Reshaping a nanobody against an archaeal ribonuclease P protein

The surface this nanobody covered on ribonuclease P protein component 1, from Euryarchaeota, was a patch of strands, a loop and a short helix, with greasy side chains lying among charged ones.

Target sequence: MSARKILAVLRSGIIGKEVEVLASPDPSLIGVRGEVIDETRKTLKILRGSKAVVLAKENVVLLIDGLRVDGKLLLGRPEERLKKRYRI

Starting nanobody: QVQLVESGGGLVQAGGSLRLSCAASGRIDSDAFVGWFRQAPGKEREFVAVVKLSTGITDYAHSVKGRFTISRDNAKNTVYLQMNSLKPEDTAVYYCAVKEANLDAGDWQYWGQGTQVTVSS

Backbone model:
């Protein structure tokens, strides 16, 4: 599993992607899965059925496209992430 | 209905190693998560490690990263926690738990009885 695949996720918009919580300070969130319907600099909103869940990017580790993505890497908007240098 | 049995706990000197096992009886959805949690006396239960059974993808609490490894053996319906470089701060009752991936936020569904790990200095 390459850093290049993770970089592609970080540098694209993730609205419309299915994500699943792998880790959270609140373990009750582990396994919550849904489609990203909105994104701010610090949060993701995902839709699970008819219920929306807001995730703080800095607090979660996500499964996206079969990849483990630390939510801190997703901080900021997609256009900001295009300019970032990542050490992954 | 799933029952979980932890084993492998005990007394060990600081710097030592233990391997915990979590054997499941019954069917666990391959899309489920298995986690290890621990609780020291007077403290809240805390997350230690998790694996998604279908993919083998894992994550760890910062306090154990690099020292602990969670692994699975789906054929034996068992999840392990290899604990290396143990510290007195790792002393706790260790629990395994299962959460199915299709649930909303909420409690983990199945819990073991716990196994005591004591690390002496």
């Amino acid at each position: 599993m390459s850093a290049r695949k993770i970089l592609a996720v970080l540098r694209s918009g993730i609205i419309g992607k299915e994500v699943e919580v792998l880790a959270s300070p609140d373990p009750s969130l582990i396994g919550v899965r849904g489609e990203v319907i909105d994104e701010t600099r610090k949060t993701l909103k995902i839709l699970r059925g008819s219920k929306a869940v807001v995730l703080a990017k800095e607090n979660v580790v996500l499964l996206i496209d079969g990849l483990r993505v630390d939510g801190k890497l997703l901080l900021g908007r997609p256009e900001e992430r295009l300019k970032k240098r990542y050490r992954i | 209905q799933v029952q979980l049995v932890e084993s492998g706990g005990g007394l060990v000197q600081a710097g030592g190693s233990l391997r915990l096992s979590c054997a499941a009886s019954g069917r666990i959805d391959s899309d489920a998560f298995v986690g290890w949690f621990r609780q020291a006396p007077g403290k809240e239960r805390e997350f230690v490690a998790v694996v998604k059974l279908s993919t083998g993808i894992t994550d760890y609490a910062h306090s154990v990263k690099g020292r602990f490894t969670i692994s699975r053996d789906n054929a034996k319906n068992t999840v392990y926690l290899q604990m290396n470089s143990l510290k007195p701060e790792d002393t706790a009752v260790y629990y395994c738990a299962v959460k199915e991936a299709n649930l909303d936020a909420g409690d983990w569904q199945y819990w073991g009885q716990g196994t005591q790990v004591t690390v002496s200095s």

Numbering runs sequentially along each chain, not by an antibody scheme. All structures and binding outcomes here were computed, with no experiment behind them.

At the start, the binder's Phe33, Phe47 and Val50 covered the target's Leu22 and Ile30 between them. Its charged residues paired with the target's Glu20, Arg33, Arg48 and Arg68. Each mutant was built on, and compared with, the best design so far, the incumbent.

After K52R, T58S and W108R, the binder was predicted to hold the target more tightly than the starting design. In CDR2, Arg52 kept the salt bridge to the target's Glu20, and Ser58 kept the backbone hydrogen bond to its Arg68. In CDR3, Trp108 had touched the target's Pro27 and Ile30, whereas Arg108 found no steady partner. The pose shifted, and the binder's Asp31 lost its bridge to the target's Arg33. No single replacement could be credited, and all three were carried forward.

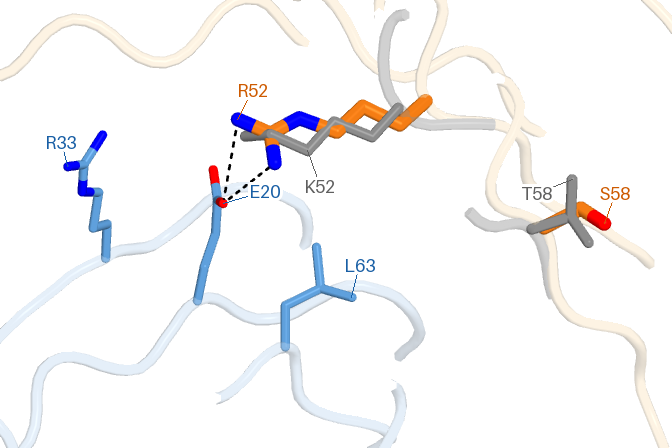
K52R and T58S near the target's Glu20, Arg33 and Leu63, with old side chains gray, new ones orange and target residues blue. These views use one predicted model apiece and draw its polar contacts as dashes; the text goes by what most predictions agree on, which may be fewer bonds.

The predicted verdict on L103I was an improvement. Leucine and isoleucine at this CDR3 position both rested against the target's Arg48, so the contacts did not explain the gain. This mutant became the incumbent.

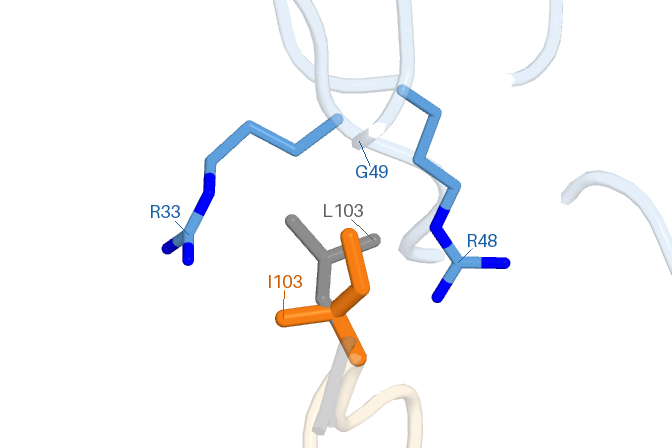
L103I with the target's Arg33, Arg48 and Gly49.

With A101G, the binder was expected to bind less strongly. Ala101, in CDR3, had lain against the target's Gly31. Glycine lost that contact, and the binder's Lys99 stopped packing against the target's Ile30. Removing the methyl group probably left a gap and loosened the loop, and alanine stayed.

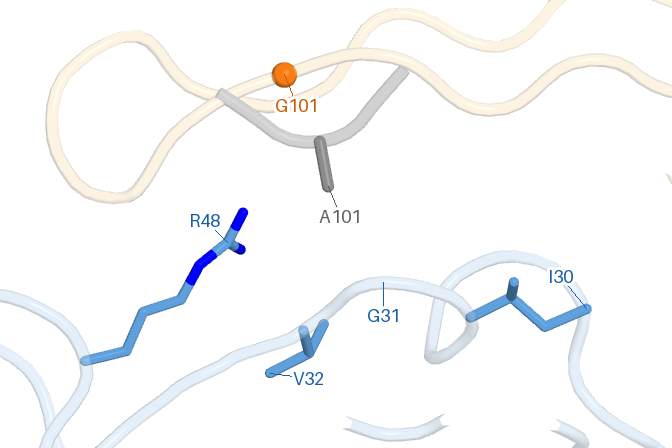
A101G with the target's Ile30, Gly31, Val32 and Arg48.

Following V50F, K99W and D107Q, predicted binding was far weaker, with no reliable placement on the target. The binder's Val50 had fitted against the target's Leu22 and Ala23, Lys99 had hydrogen-bonded to the backbone of its Ser28 and Ile30, and Asp107 had paired with its Arg48. Added bulk or lost charge could each have been responsible.

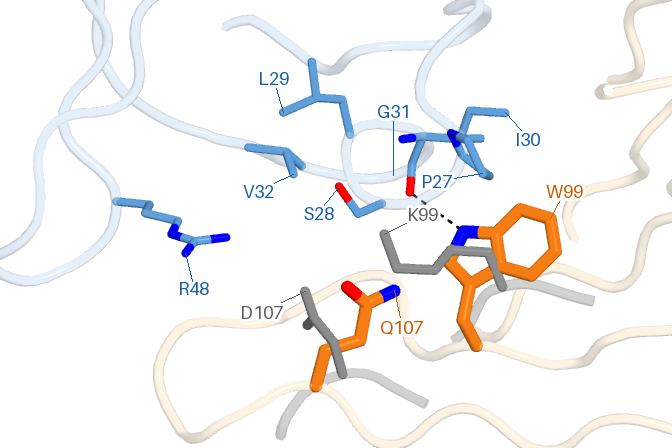
K99W and D107Q with the target's Pro27 through Val32 and Arg48.

After D59R, the modelled hold was far looser than the incumbent's, and no convincing complex emerged. Asp59, in CDR2, had nestled among the target's Leu22, Ala23, Val61 and Arg68. A long, positive side chain probably crowded that spot and repelled Arg68.

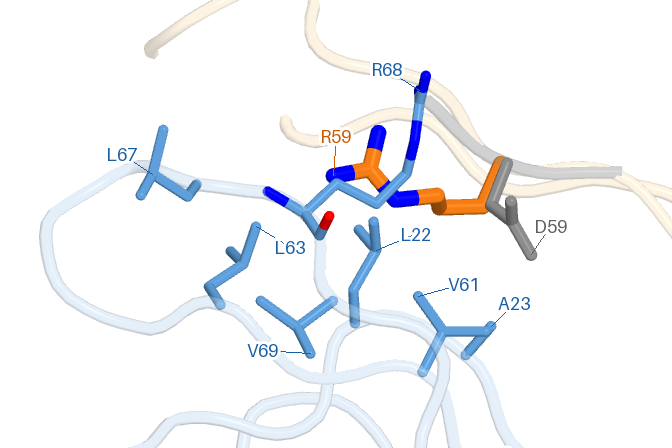
D59R laid onto the earlier design's pose, near the target's Leu22, Ala23, Val61 and Arg68.

D107W amounted to a large predicted setback, leaving the binder's position uncertain. Tryptophan could not reproduce the salt bridge from CDR3 to the target's Arg48, though its bulk may also have hurt.

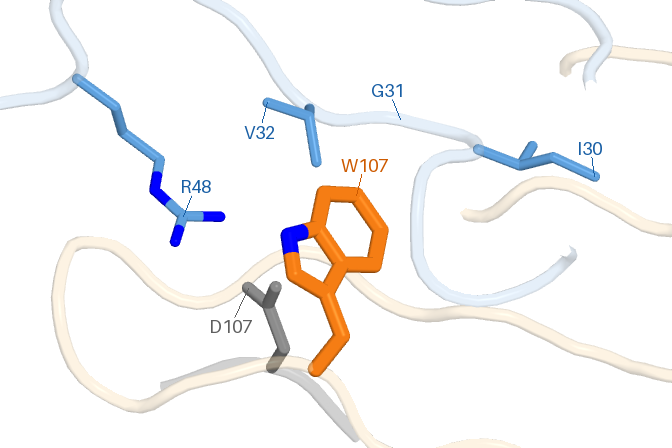
D107W with the target's Ile30, Gly31, Val32 and Arg48.

Given F33D, I103W and Q109D, the binder was expected to bind far less strongly, and it had no dependable pose. Phe33, in CDR1, had covered the target's Glu20, Leu22, Ile30 and Gly31, while Ile103 had leaned on its Arg48 and Gln109 had grazed its Pro27 and Ser28. Putting an acid on a greasy patch beside Glu20 was a plausible cause, but the replacements were not separated.

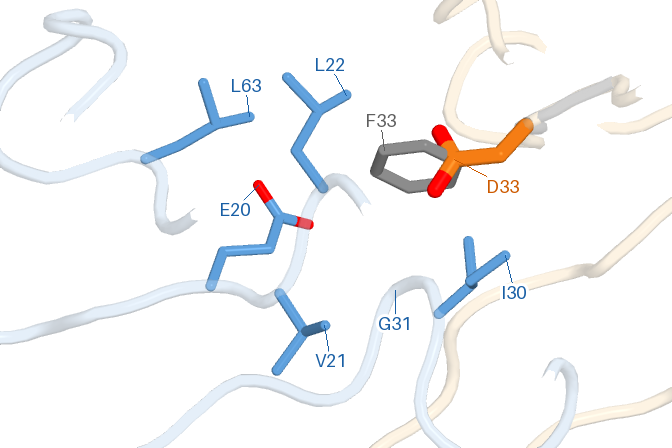
F33D laid onto the earlier design's pose, near the target's Glu20, Leu22, Ile30 and Gly31.

Following I57D, the binder was predicted to bind more strongly. Ile57, in CDR2, had touched the target's Leu22 and Leu63, while aspartate made no lasting contact. Elsewhere, the binder's Asp59 regained a salt bridge to the target's Arg68, and its Phe47 and Gln109 settled against the target's Pro25 and Pro27, respectively. These gains apparently outweighed the losses, which included Ser58's hydrogen bond and Val50's contact with the target's Leu22. This mutant took over as the incumbent.

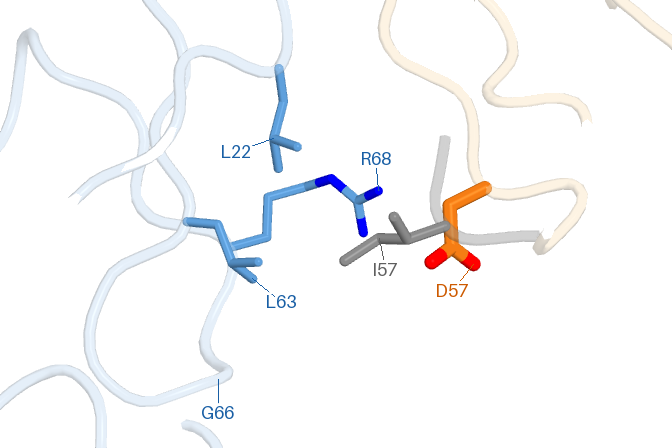
I57D with the target's Leu22, Leu63, Gly66 and Arg68.

After R52T, the computed grip was far looser, and the binder could not be placed with confidence. Arg52 had bridged to the target's Glu20 despite lying near the target's positive Arg33. Short, neutral threonine removed both effects, which suggested that the attraction mattered more.

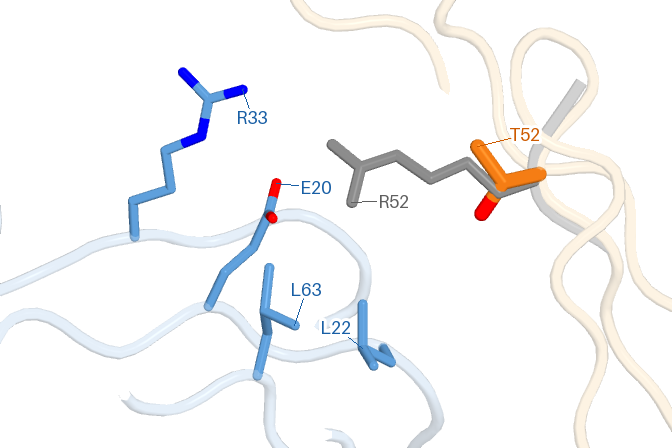
R52T laid onto the earlier design's pose, near the target's Glu20, Leu22, Arg33 and Leu63.

For D57E, the prediction was a large setback. The longer glutamate reached the target's Leu63. The binder's Val50 returned to the target's Leu22, and its Phe47 left the target's Pro25, partly undoing the previous rearrangement. Negative charge alone was evidently not enough. Isoleucine and glutamate both touched Leu63 and both fared worse than aspartate, so staying clear may have let the binder sit better.

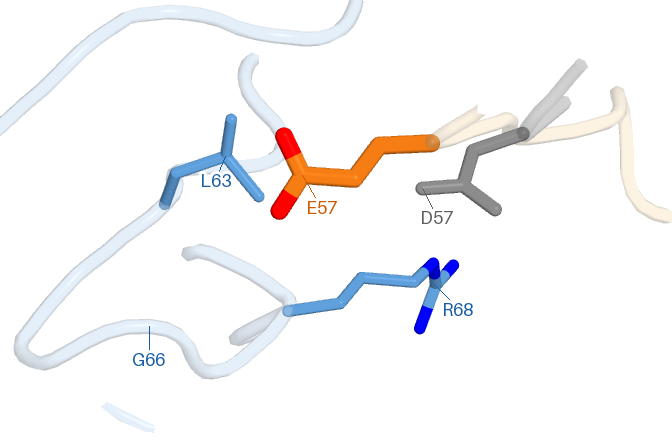
D57E with the target's Leu63, Gly66 and Arg68.

With R52Y, N102D and D107G, the binder was expected to bind far less strongly, and no trustworthy pose appeared. Its Asn102 had only brushed the target's Arg48. The other replacements removed the charges that paired with the target's Glu20 and Arg48, a likelier explanation.

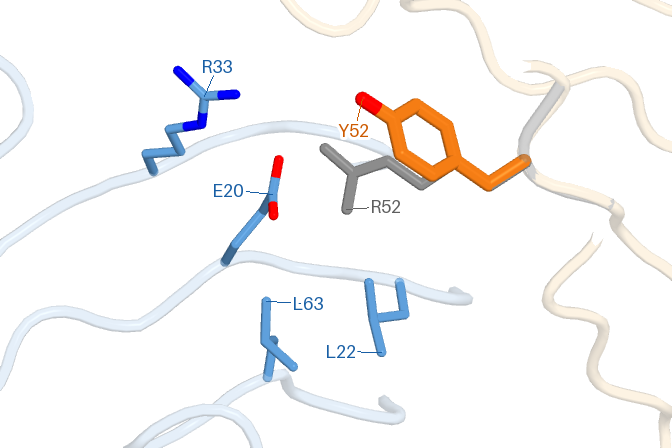
R52Y laid onto the earlier design's pose, near the target's Glu20, Leu22, Arg33 and Leu63.

Following D107S, modelled binding was far weaker, again without a settled complex. Small serine fared badly just as large tryptophan had, pointing to the lost salt bridge with the target's Arg48 rather than to crowding.

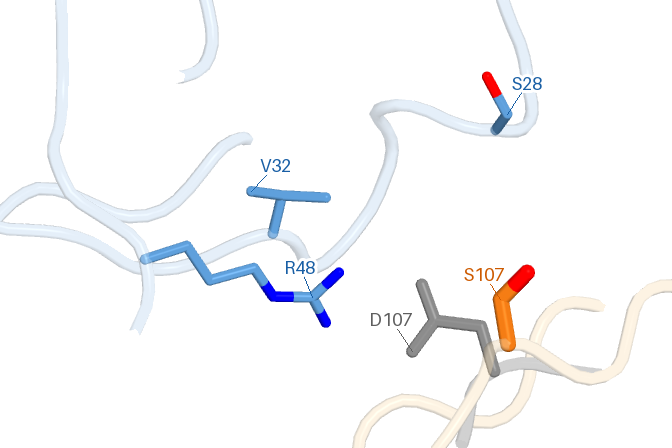
D107S laid onto the earlier design's pose, near the target's Ser28, Val32 and Arg48.

After F33L, A101R and D107E, the binder was predicted to hold on far more loosely, with its placement unresolved. Leucine offered less surface to the target's Leu22 and Ile30, arginine brought bulk where a methyl had met its Gly31, and glutamate lengthened the acid facing its Arg48. Keeping that charge did not protect this combination.

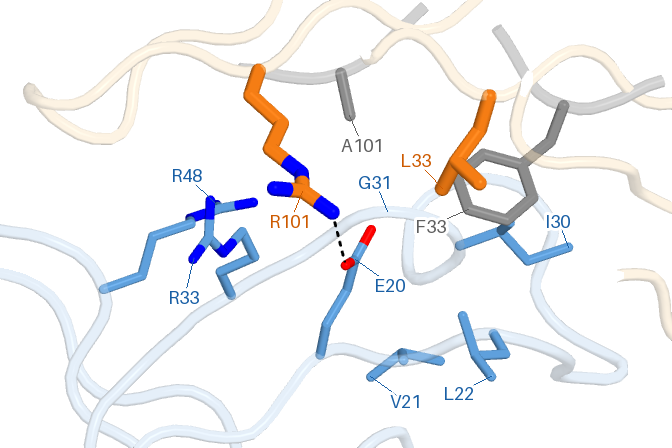
F33L and A101R with the target's Glu20, Leu22, Ile30, Gly31, Arg33 and Arg48.

Together, F33I, R52V and D107E were a large computed setback and gave no credible pose. Valine could not bridge to the target's Glu20, which alone might have explained the result. The effects of isoleucine on the greasy patch and glutamate near the target's Arg48 remained unknown.

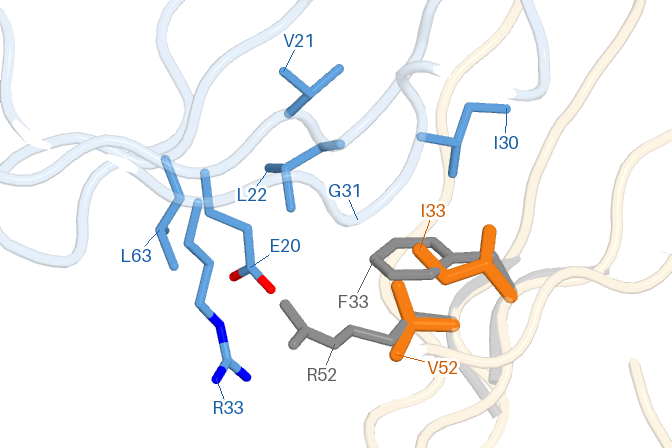
F33I and R52V laid onto the earlier design's pose, near the target's Glu20, Leu22, Ile30 and Arg33.

With F33R, the binder was expected to bind far less strongly, and it found no clear seat. This replacement isolated the CDR1 position, trading a flat ring over the target's Leu22, Ile30 and Gly31 for a flexible, charged chain. Losing that hydrophobic cover was the probable cost.

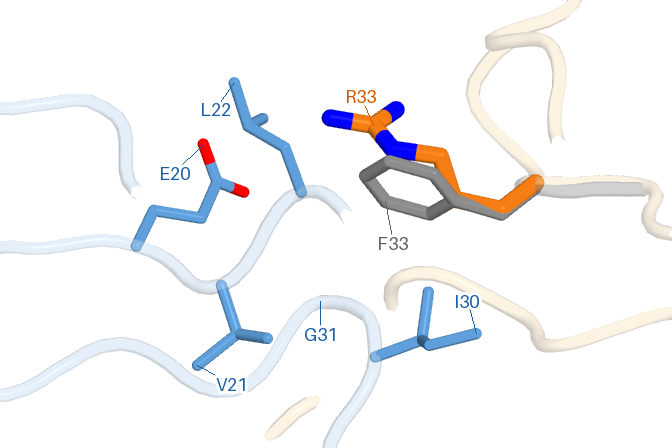
F33R laid onto the earlier design's pose, near the target's Glu20, Val21, Leu22, Ile30 and Gly31.

Following N102D, predicted binding was weaker. Aspartate, like asparagine, only skimmed the target's Arg48 from CDR3 and formed no salt bridge. The contacts offered no clear reason for the drop, and asparagine stayed.

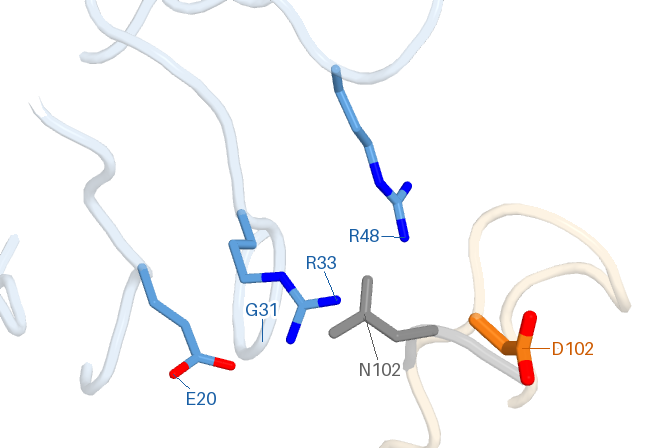
N102D with the target's Glu20, Gly31, Arg33 and Arg48.

The best design overall carried K52R, I57D, T58S, L103I and W108R. It had a confidently modelled interface and was predicted to bind far better than the starting nanobody.

Final sequence: QVQLVESGGGLVQAGGSLRLSCAASGRIDSDAFVGWFRQAPGKEREFVAVVRLSTGDSDYAHSVKGRFTISRDNAKNTVYLQMNSLKPEDTAVYYCAVKEANIDAGDRQYWGQGTQVTVSS

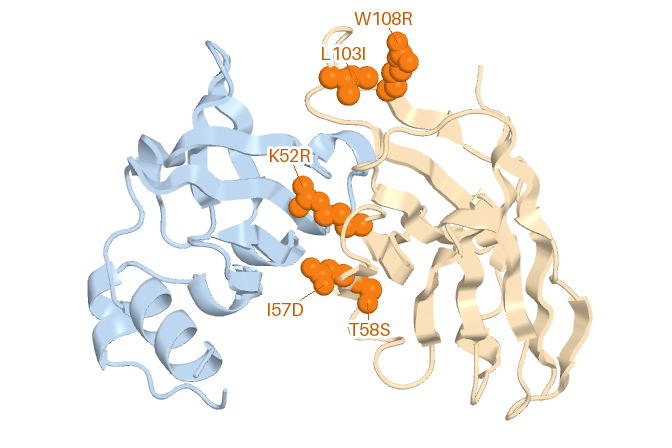
The final complex, with the target pale blue, the binder pale orange and side chains that differ from the start as orange spheres.

The predictions favored a hydrophobic center flanked by matched charges. The binder's Phe33 covered the target's Leu22, Ile30 and Gly31, with little Ala101 also against Gly31. Around them, a long positive side chain at binder position 52 met the target's Glu20, and aspartates at 59 and 107 met its Arg68 and Arg48. The binder's Lys99 bonded to the target's backbone, while the framework's Phe37, Phe47 and Trp111 covered the target's stretch from Ala23 to Pro27, though these were not tested individually.

On the binder's side, the predictions also preferred short aspartate at 57 and isoleucine over leucine at 103. They argued against neutralizing 52 or 107, reversing the charge at 59, putting a charge at 33, lengthening the acid at 57, trimming 101 to glycine or adding an acid at 102.